# Redesigning a minibinder for a phage tail assembly protein

The target is a phage tail assembly protein from Gammaproteobacteria.

Target sequence: MENKVITLDTPIQRGETTITDVQLRKPKAGEMRGLNMADVLQMDVNALTKLLPRITTPILTEAEIGNMDPADFVQLGSEVSGFLMTKKMGYLAA

Starting binder: SNKEKLSAEEIRRLLAQGAALAIKLLIQQARSKGKKLTLEELRAEAKYYMRRFAKKVVKKYADPEDVDEYVKIADDAVDALLN

Predicted structure:
Amino acid sequence: MENKVITLDTPIQRGETTITDVQLRKPKAGEMRGLNMADVLQMDVNALTKLLPRITTPILTEAEIGNMDPADFVQLGSEVSGFLMTKKMGYLAA
Amino acid sequence: SNKEKLSAEEIRRLLAQGAALAIKLLIQQARSKGKKLTLEELRAEAKYYMRRFAKKVVKKYADPEDVDEYVKIADDAVDALLN
């Protein structure tokens, strides 16, 4: 399954590691547990902050997400919204 | 197709939703740092980040020649939410 790769404008520092690229995948049903689908589709900040750690590689923490560059956060949110708005993607193959 | 293009309507929707997200995130980040933003500061910061987001959207989903148009739409989306 293909992932989207997002290059951060402002890399995240994690000790000696610098996270520049984040792979983002479509959420599975289990990864949506405890989250309101409508909030995610409307790009609610709190919902996205809880979802993104579950679907990013490397796994981003909520603290890192809360402190990230807003343009990068909005980009991640827009890509998640795109994954979920495709009505043909669920159980239908193209 | 290695580059998916979005319609103008889809891009406008992303910019409107993105503006709301950016504004809310900026407020939350300011609160976590004990910083208070005036409306003028919030508008300026939101426009700064949304212009960068608009450029990212154009690079990925639109023709480069449309960048100035979408940057203006992003600016207007911020203004619409803060007026």
């Amino acid at each position: 399954m293909e992932n989207k790769v997002i290059t951060l404008d402002t890399p995240i520092q994690r000790g000696e590691t610098t996270i520049t690229d984040v792979q983002l995948r479509k959420p599975k049903a289990g990864e949506m547990r405890g989250l309101n689908m409508a909030d995610v589709l409307q790009m609610d900040v709190n919902a996205l902050t809880k979802l993104l750690p579950r679907i990013t590689t490397p796994i981003l923490t909520e603290a890192e997400i809360g402190n990230m560059d807003p343009a990068d956060f909005v980009q991640l949110g827009s890509e998640v919204s795109g994954f979920l708005m495709t009505k043909k993607m669920g159980y239908l193959a193209a | 197709s290695n580059k998916e293009k979005l319609s103008a309507e889809e891009i406008r929707r992303l910019l409107a939703q993105g503006a709301a997200l950016a504004i809310k995130l900026l407020i939350q980040q300011a609160r976590s740092k004990g910083k208070k933003l005036t409306l003028e500061e919030l508008r300026a910061e939101a426009k700064y980040y949304m212009r960068r987001f608009a450029k990212k959207v154009v690079k990925k989903y639109a023709d480069p020649e449309d960048v100035d148009e979408y940057v203006k739409i992003a600016d207007d989306a911020v203004d619409a939410l803060l007026n």

All structures and outcomes described here are computational predictions, evaluated at the binding interface rather than measured.

## Trial 1: K60E

The substitution K60E, in the binder's second helix, was predicted to stabilize the complex. The lysine had formed a salt bridge with target E79, whereas the glutamate paired with K4, on a target strand. With both charges within reach, either sign could find a partner, and the contacts alone did not explain why the acid was preferred. Binder Q17 also lost its contact with target M43. This design became the template.

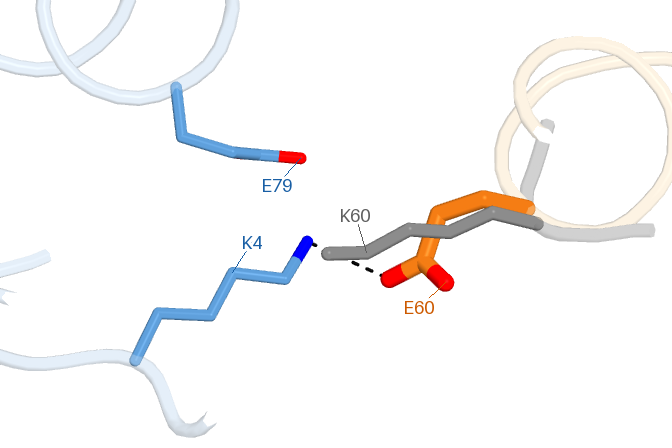
K60E beside target K4 and E79, with the old side chain in gray, the new one in orange and target residues in blue. These views use one predicted model apiece and draw its polar contacts as dashes; the discussion ignores those that don't recur across predictions.

## Trial 2: L25F and Y49H

Predicted affinity rose with L25F and Y49H together. In the first helix, L25 had rested against target G66, P70 and F73. Phenylalanine kept all three and reached V45 and M68, while binder L21 and K24 gave up their packing with V45. In the second helix, histidine retained only P70 from the tyrosine's contacts with target D69, P70 and A71.

A broad ring filling out this largely nonpolar patch seemed the likelier source of the gain, although neither substitution was tested alone. Both were carried into the template.

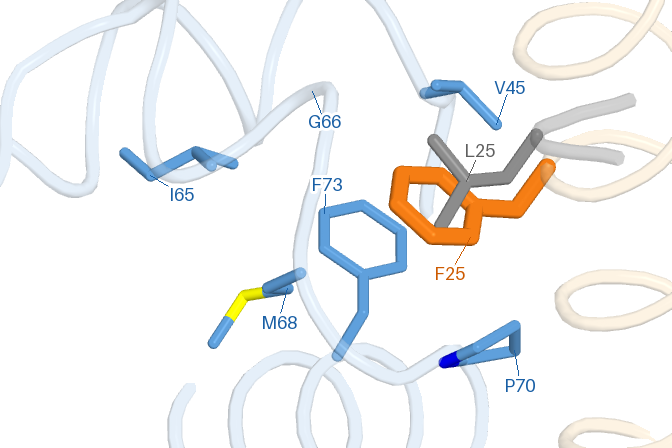
L25F among target V45, I65, G66, M68, P70 and F73.

## Trial 3: L21I and K56E

The pair L21I and K56E was predicted to destabilize the complex severely. Isoleucine, which branches closer to the backbone of the first helix, held on to target M43, F73 and V74 but no longer reached L48. In the second helix, K56 had made salt bridges with target D9 and D72 and a hydrogen bond to Q75. Glutamate merely grazed Q75. Reversing the charge near two aspartates was probably costly, though the poorer fit at position 21 may have contributed. The template was retained.

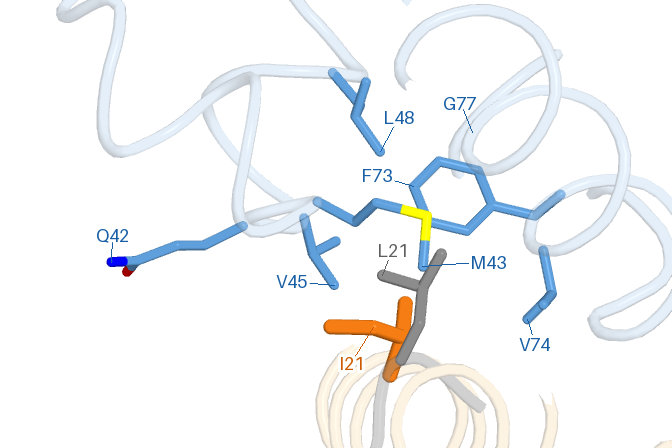
L21I with target M43, V45, L48, F73 and V74.

## Trial 4: H49E and F53L

With H49E and F53L, both in the second helix, the design was far inferior by the score. H49 had lain against target P70, and F53 across V74, Q75 and S78. The variant could not be placed reliably on the target, so there were no new contacts to interpret. An acid near target D69 and a smaller hydrophobic side chain were both plausible liabilities. Neither was kept.

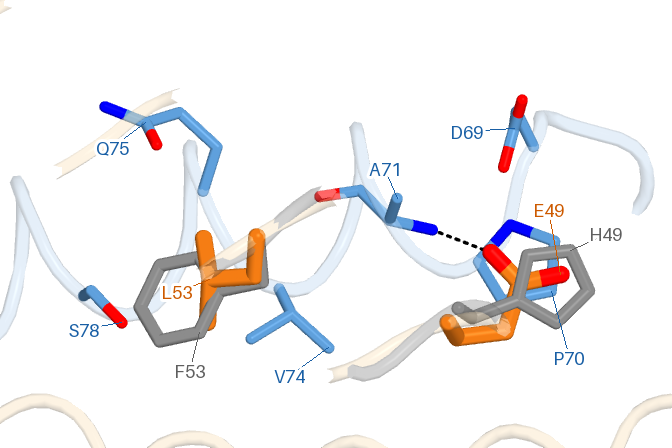
F53L and H49E with target D69, P70, A71, V74, Q75 and S78.

## Trial 5: F53L

On its own, F53L sharply lowered predicted affinity. Leucine still met target V74 and Q75 but fell short of S78, and the neighboring binder R52 lost its contact with A71. A new hydrogen bond from binder K56 to the backbone of target T7 did not compensate. The phenyl ring apparently covered this face of the target helix better than leucine could. This variant did have an interpretable pose, suggesting that H49E had added to the disruption in trial 4. The template kept F53.

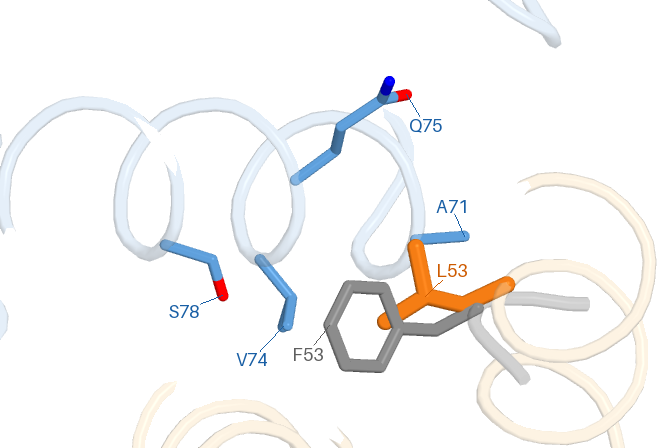
F53L facing target A71, V74, Q75 and S78.

## Trial 6: F25M and K56H

Combining F25M with K56H was predicted to be very harmful. Methionine touched target G66, P70 and F73, as the original leucine had, but missed V45 and M68. Binder L21 regained V45. Histidine, shorter than lysine and mostly neutral, stayed against target Q75 but lost the hydrogen bond and both salt bridges. Since nonpolar coverage and charge pairing diminished together, the damage could not be assigned to one substitution. The template was unchanged.

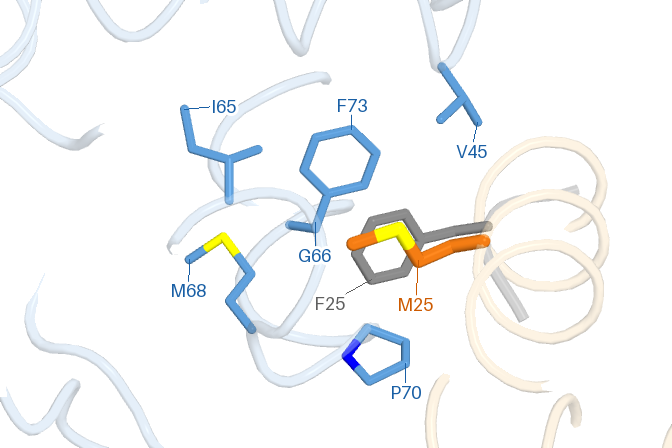
F25M with target V45, G66, M68, P70 and F73.

## Trial 7: F25M and L26Y

Predicted affinity fell steeply with F25M and L26Y, at adjacent positions in the first helix. Methionine again missed target V45 and M68, and the bulky tyrosine only brushed P70, against which L26 had been seated. Nearby, binder L21 traded target L48 for V45, Q28 lost its hydrogen bond to target N46, and Q29 picked up target N67. These shifts suggested that the helix sat less comfortably. F25M had now appeared in two poor designs, but never alone, and the template stayed as it was.

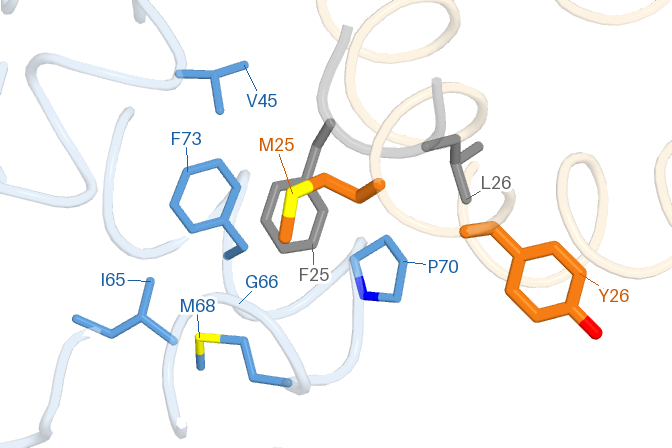
F25M and L26Y near target V45, G66, M68, P70 and F73.

## Trial 8: K24L and H49M

K24L and H49M gave a design that was much inferior by the score. In the template, K24 on the first helix made only glancing contact with target V45, and H49 leaned on P70. The prediction settled on no trustworthy binding mode for the variant, and those modest contacts did not explain so large an effect. Both polar residues remained in the template.

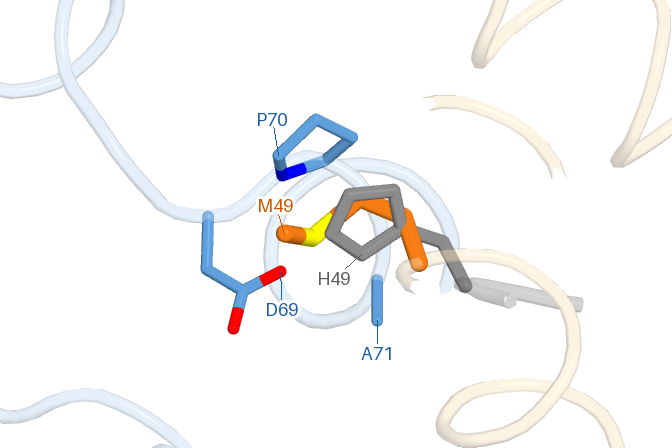
H49M beside target D69, P70 and A71.

## Trial 9: F25Y

F25Y was predicted to be harmless, performing about as well as the template. The ring kept target V45, G66, P70 and F73. It lost the packing with M68, but its hydroxyl allowed hydrogen bonds to the backbone of I65, G66 and M68. A hydroxyl must shed water to enter an interface, and the new bonds may have done little more than repay that cost. The template kept phenylalanine.

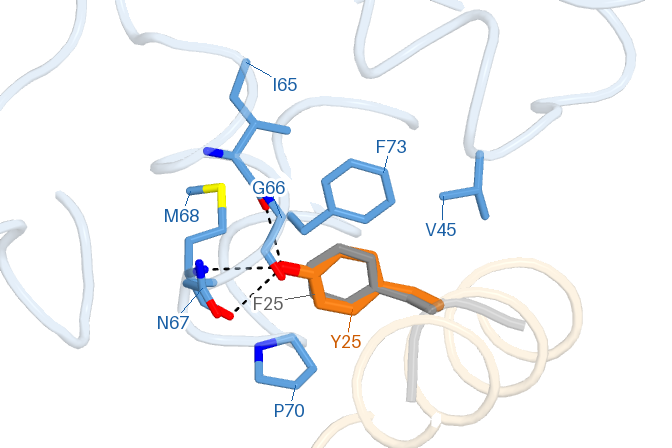
F25Y with target V45, I65, G66, M68, P70 and F73.

## Trial 10: L21M and R52G

Together, L21M and R52G were predicted to destabilize the complex strongly. Methionine preserved the leucine's contacts with target M43, L48, F73 and V74. Glycine, by contrast, made no lasting contact where R52 had formed salt bridges with target D9 and D69 and lain against A71. Glycine also tends to weaken helices, so R52G was the more likely culprit, though it was not isolated. Neither substitution was adopted.

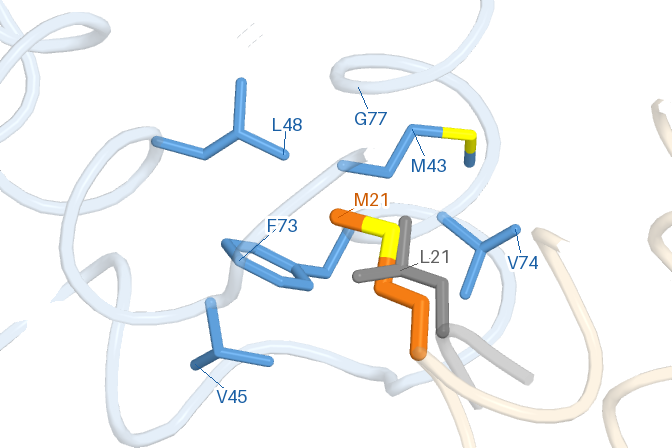
L21M among target M43, V45, L48, F73, V74 and G77.

## Trial 11: L26E and H49F

Predicted affinity was far lower with L26E and H49F. Glutamate remained against target P70, phenylalanine touched both P70 and A71, and binder R52 gained packing with target D9. The contacts therefore offered no clear explanation. One possibility was that a carboxylate was unwelcome against a nonpolar proline and near the acidic D69. The template was left intact.

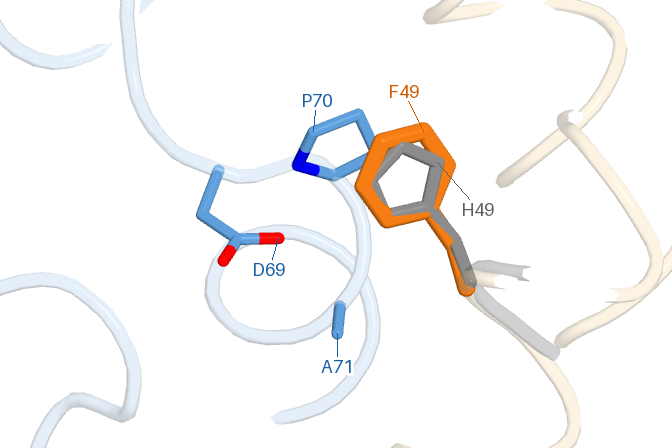
H49F next to target D69, P70 and A71.

## Trial 12: L21W and R52Y

The aromatic substitutions L21W and R52Y were predicted to be highly harmful. Tryptophan kept all the leucine's partners and added target D44, V45 and G77. Binder A20 and K24 came against target M43, and K24 hydrogen-bonded to the backbone of Q42. Tyrosine, however, only skimmed target D9 and A71, and both of the arginine's salt bridges were gone. The extra contacts may have been outweighed by the lost charge, or may themselves have reflected crowding. The template was not replaced.

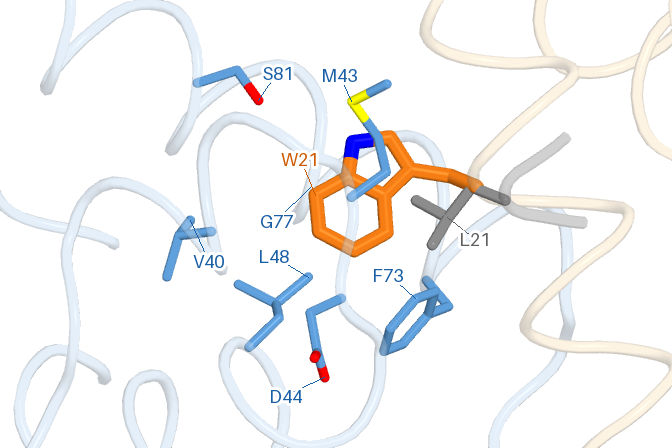
L21W with target M43, D44, L48, F73, G77 and S81.

## Trial 13: L14I and K55R

Predicted affinity was higher with the conservative pair L14I and K55R. In the template, L14 on the first helix had no persistent target contact, and isoleucine only just reached S78. Position 55, on the second helix, stayed clear of the target as either lysine or arginine. Meanwhile, binder K56 gained a hydrogen bond to the backbone of target T7, and F25 lost target M68.

The benefit may have come indirectly, through how the helices settled, but the contacts did not establish a cause. Both substitutions entered the template.

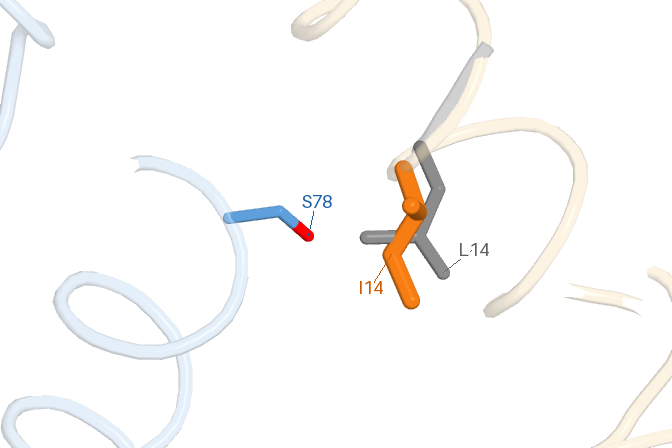
L14I near target S78.

## Trial 14: Q28N and Y61R

Q28N with Y61R was inferior by the score. Asparagine, one carbon shorter than glutamine, stayed against target V45 but lost the hydrogen bond to N46. At the end of the second helix, Y61 had hydrogen-bonded to target K4 and E79. Arginine instead brought a positive charge close to K4. The salt bridges from binder E60 to K4 and from binder K56 to D72 also disappeared, consistent with a disturbance spreading through the polar network. The template kept Q28 and Y61.

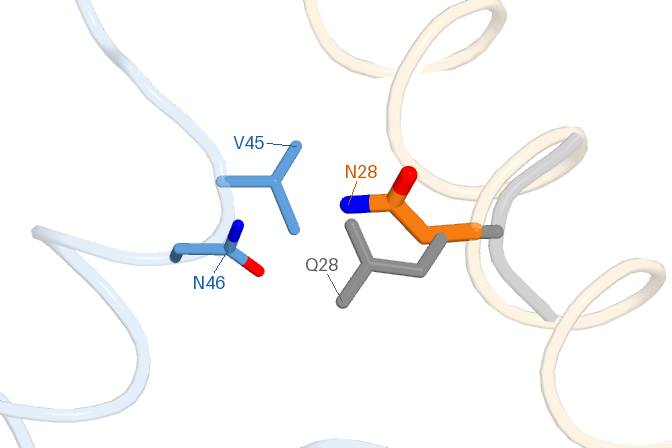
Q28N beside target V45 and N46.

## Trial 15: F25W and Y61Q

A large fall in predicted affinity followed F25W and Y61Q. Tryptophan added target I65 and M68 to the phenylalanine's contacts, while glutamine lost both of the tyrosine's hydrogen bonds and scarcely reached target K4. The indole may have been too bulky for its site, but the simultaneous loss of polar contacts prevented a separate verdict. Neither change went forward.

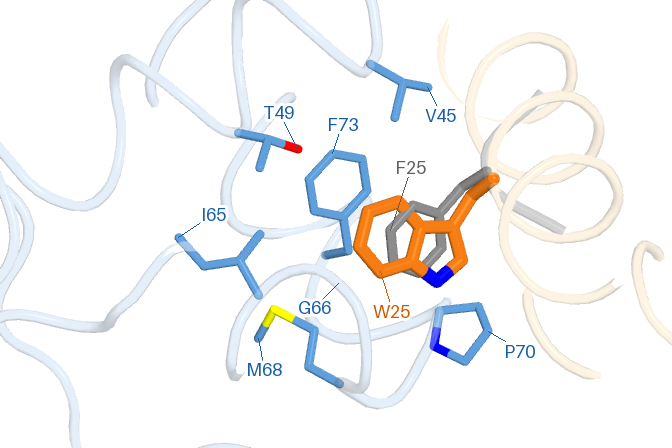
F25W among target V45, I65, G66, M68, P70 and F73.

## Trial 16: E60D and Y61Q

E60D and Y61Q were predicted to destabilize the complex. Aspartate preserved the charge but lost the salt bridge to target K4, retaining only a faint contact with Q75. Glutamine made marginal contact with K4 and E79, without hydrogen bonds, and binder H49 gained target A71. Both replacements seemed too short to span the gap. The loss was smaller than in trial 15, which shared Y61Q, hinting that F25W had carried its own penalty. The template stood.

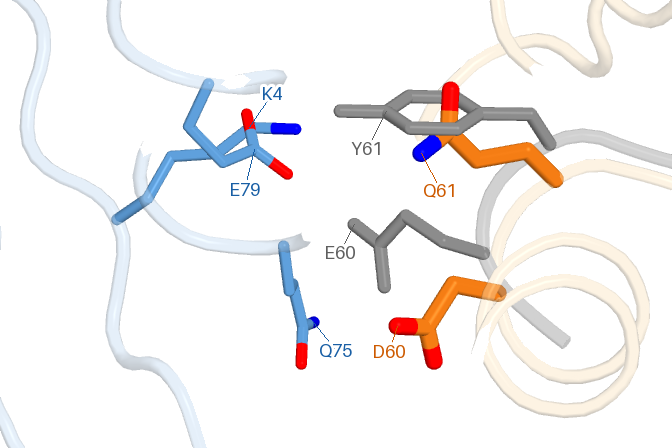
Y61Q and E60D with target K4, Q75 and E79.

## Trial 17: L21F

The single substitution L21F was predicted to be very harmful. Phenylalanine retained target M43, L48, F73 and V74 and added V45 and G77, so lost contacts were not the explanation. More likely, the rigid ring fitted poorly in a hollow suited to leucine. The isoleucine, methionine and tryptophan variants had also fared badly, although each carried a second substitution. The template kept L21.

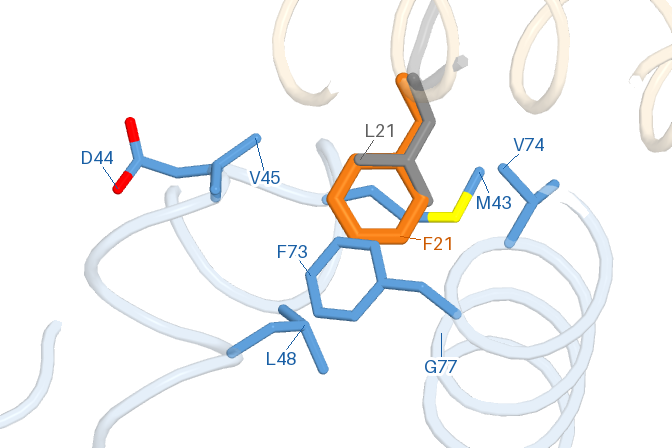
L21F with target M43, V45, L48, F73, V74 and G77.

## The final design

The best design came from trial 13 and carried L14I, L25F, Y49H, K55R and K60E. It was far superior to the starting binder by the score, and its interface was predicted with confidence.

Final sequence: SNKEKLSAEEIRRILAQGAALAIKFLIQQARSKGKKLTLEELRAEAKYHMRRFARKVVKEYADPEDVDEYVKIADDAVDALLN

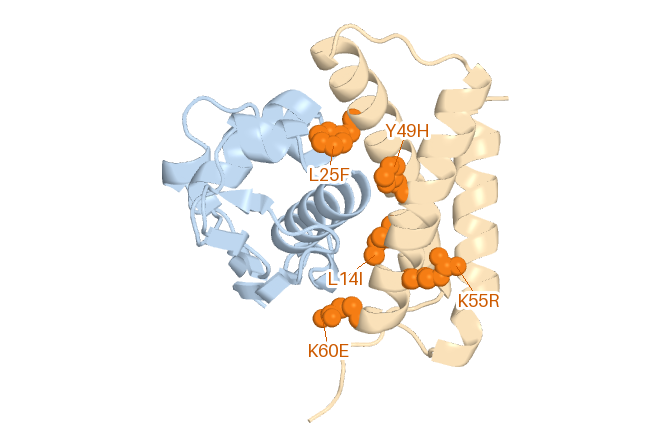
The final complex, with the target in pale blue, the binder in pale orange and the side chains that differ from the start as orange spheres.

## What this target wants from a binder

On the binder's first helix, the predictions favor well-fitted hydrophobic side chains: leucine at 21 against target M43, L48, F73 and V74, and phenylalanine or tyrosine at 25 against V45, G66, P70 and F73. Around them, the best design has L26 on target P70, Q28 hydrogen-bonded to N46, and Q29 bonded to the backbone of G66 and M68.

On the second helix, they favor phenylalanine at 53, covering target V74, Q75 and S78, flanked by long positive side chains: R52 for target D9 and D69, and K56 for D9 and D72. Further along, they favor glutamate at 60 to reach target K4 and tyrosine at 61 to link K4 and E79. Histidine at 49, beside target P70, is the best-supported choice, though it was never varied alone.

The clearest things to avoid are phenylalanine at 21 and leucine at 53, each predicted to be very harmful by itself. Paired substitutions also argue against removing the positive charges at 52 and 56 or shortening the polar side chains at 28, 60 and 61. Throughout, the predictions favor good fit and matched charge over simply touching more of the target.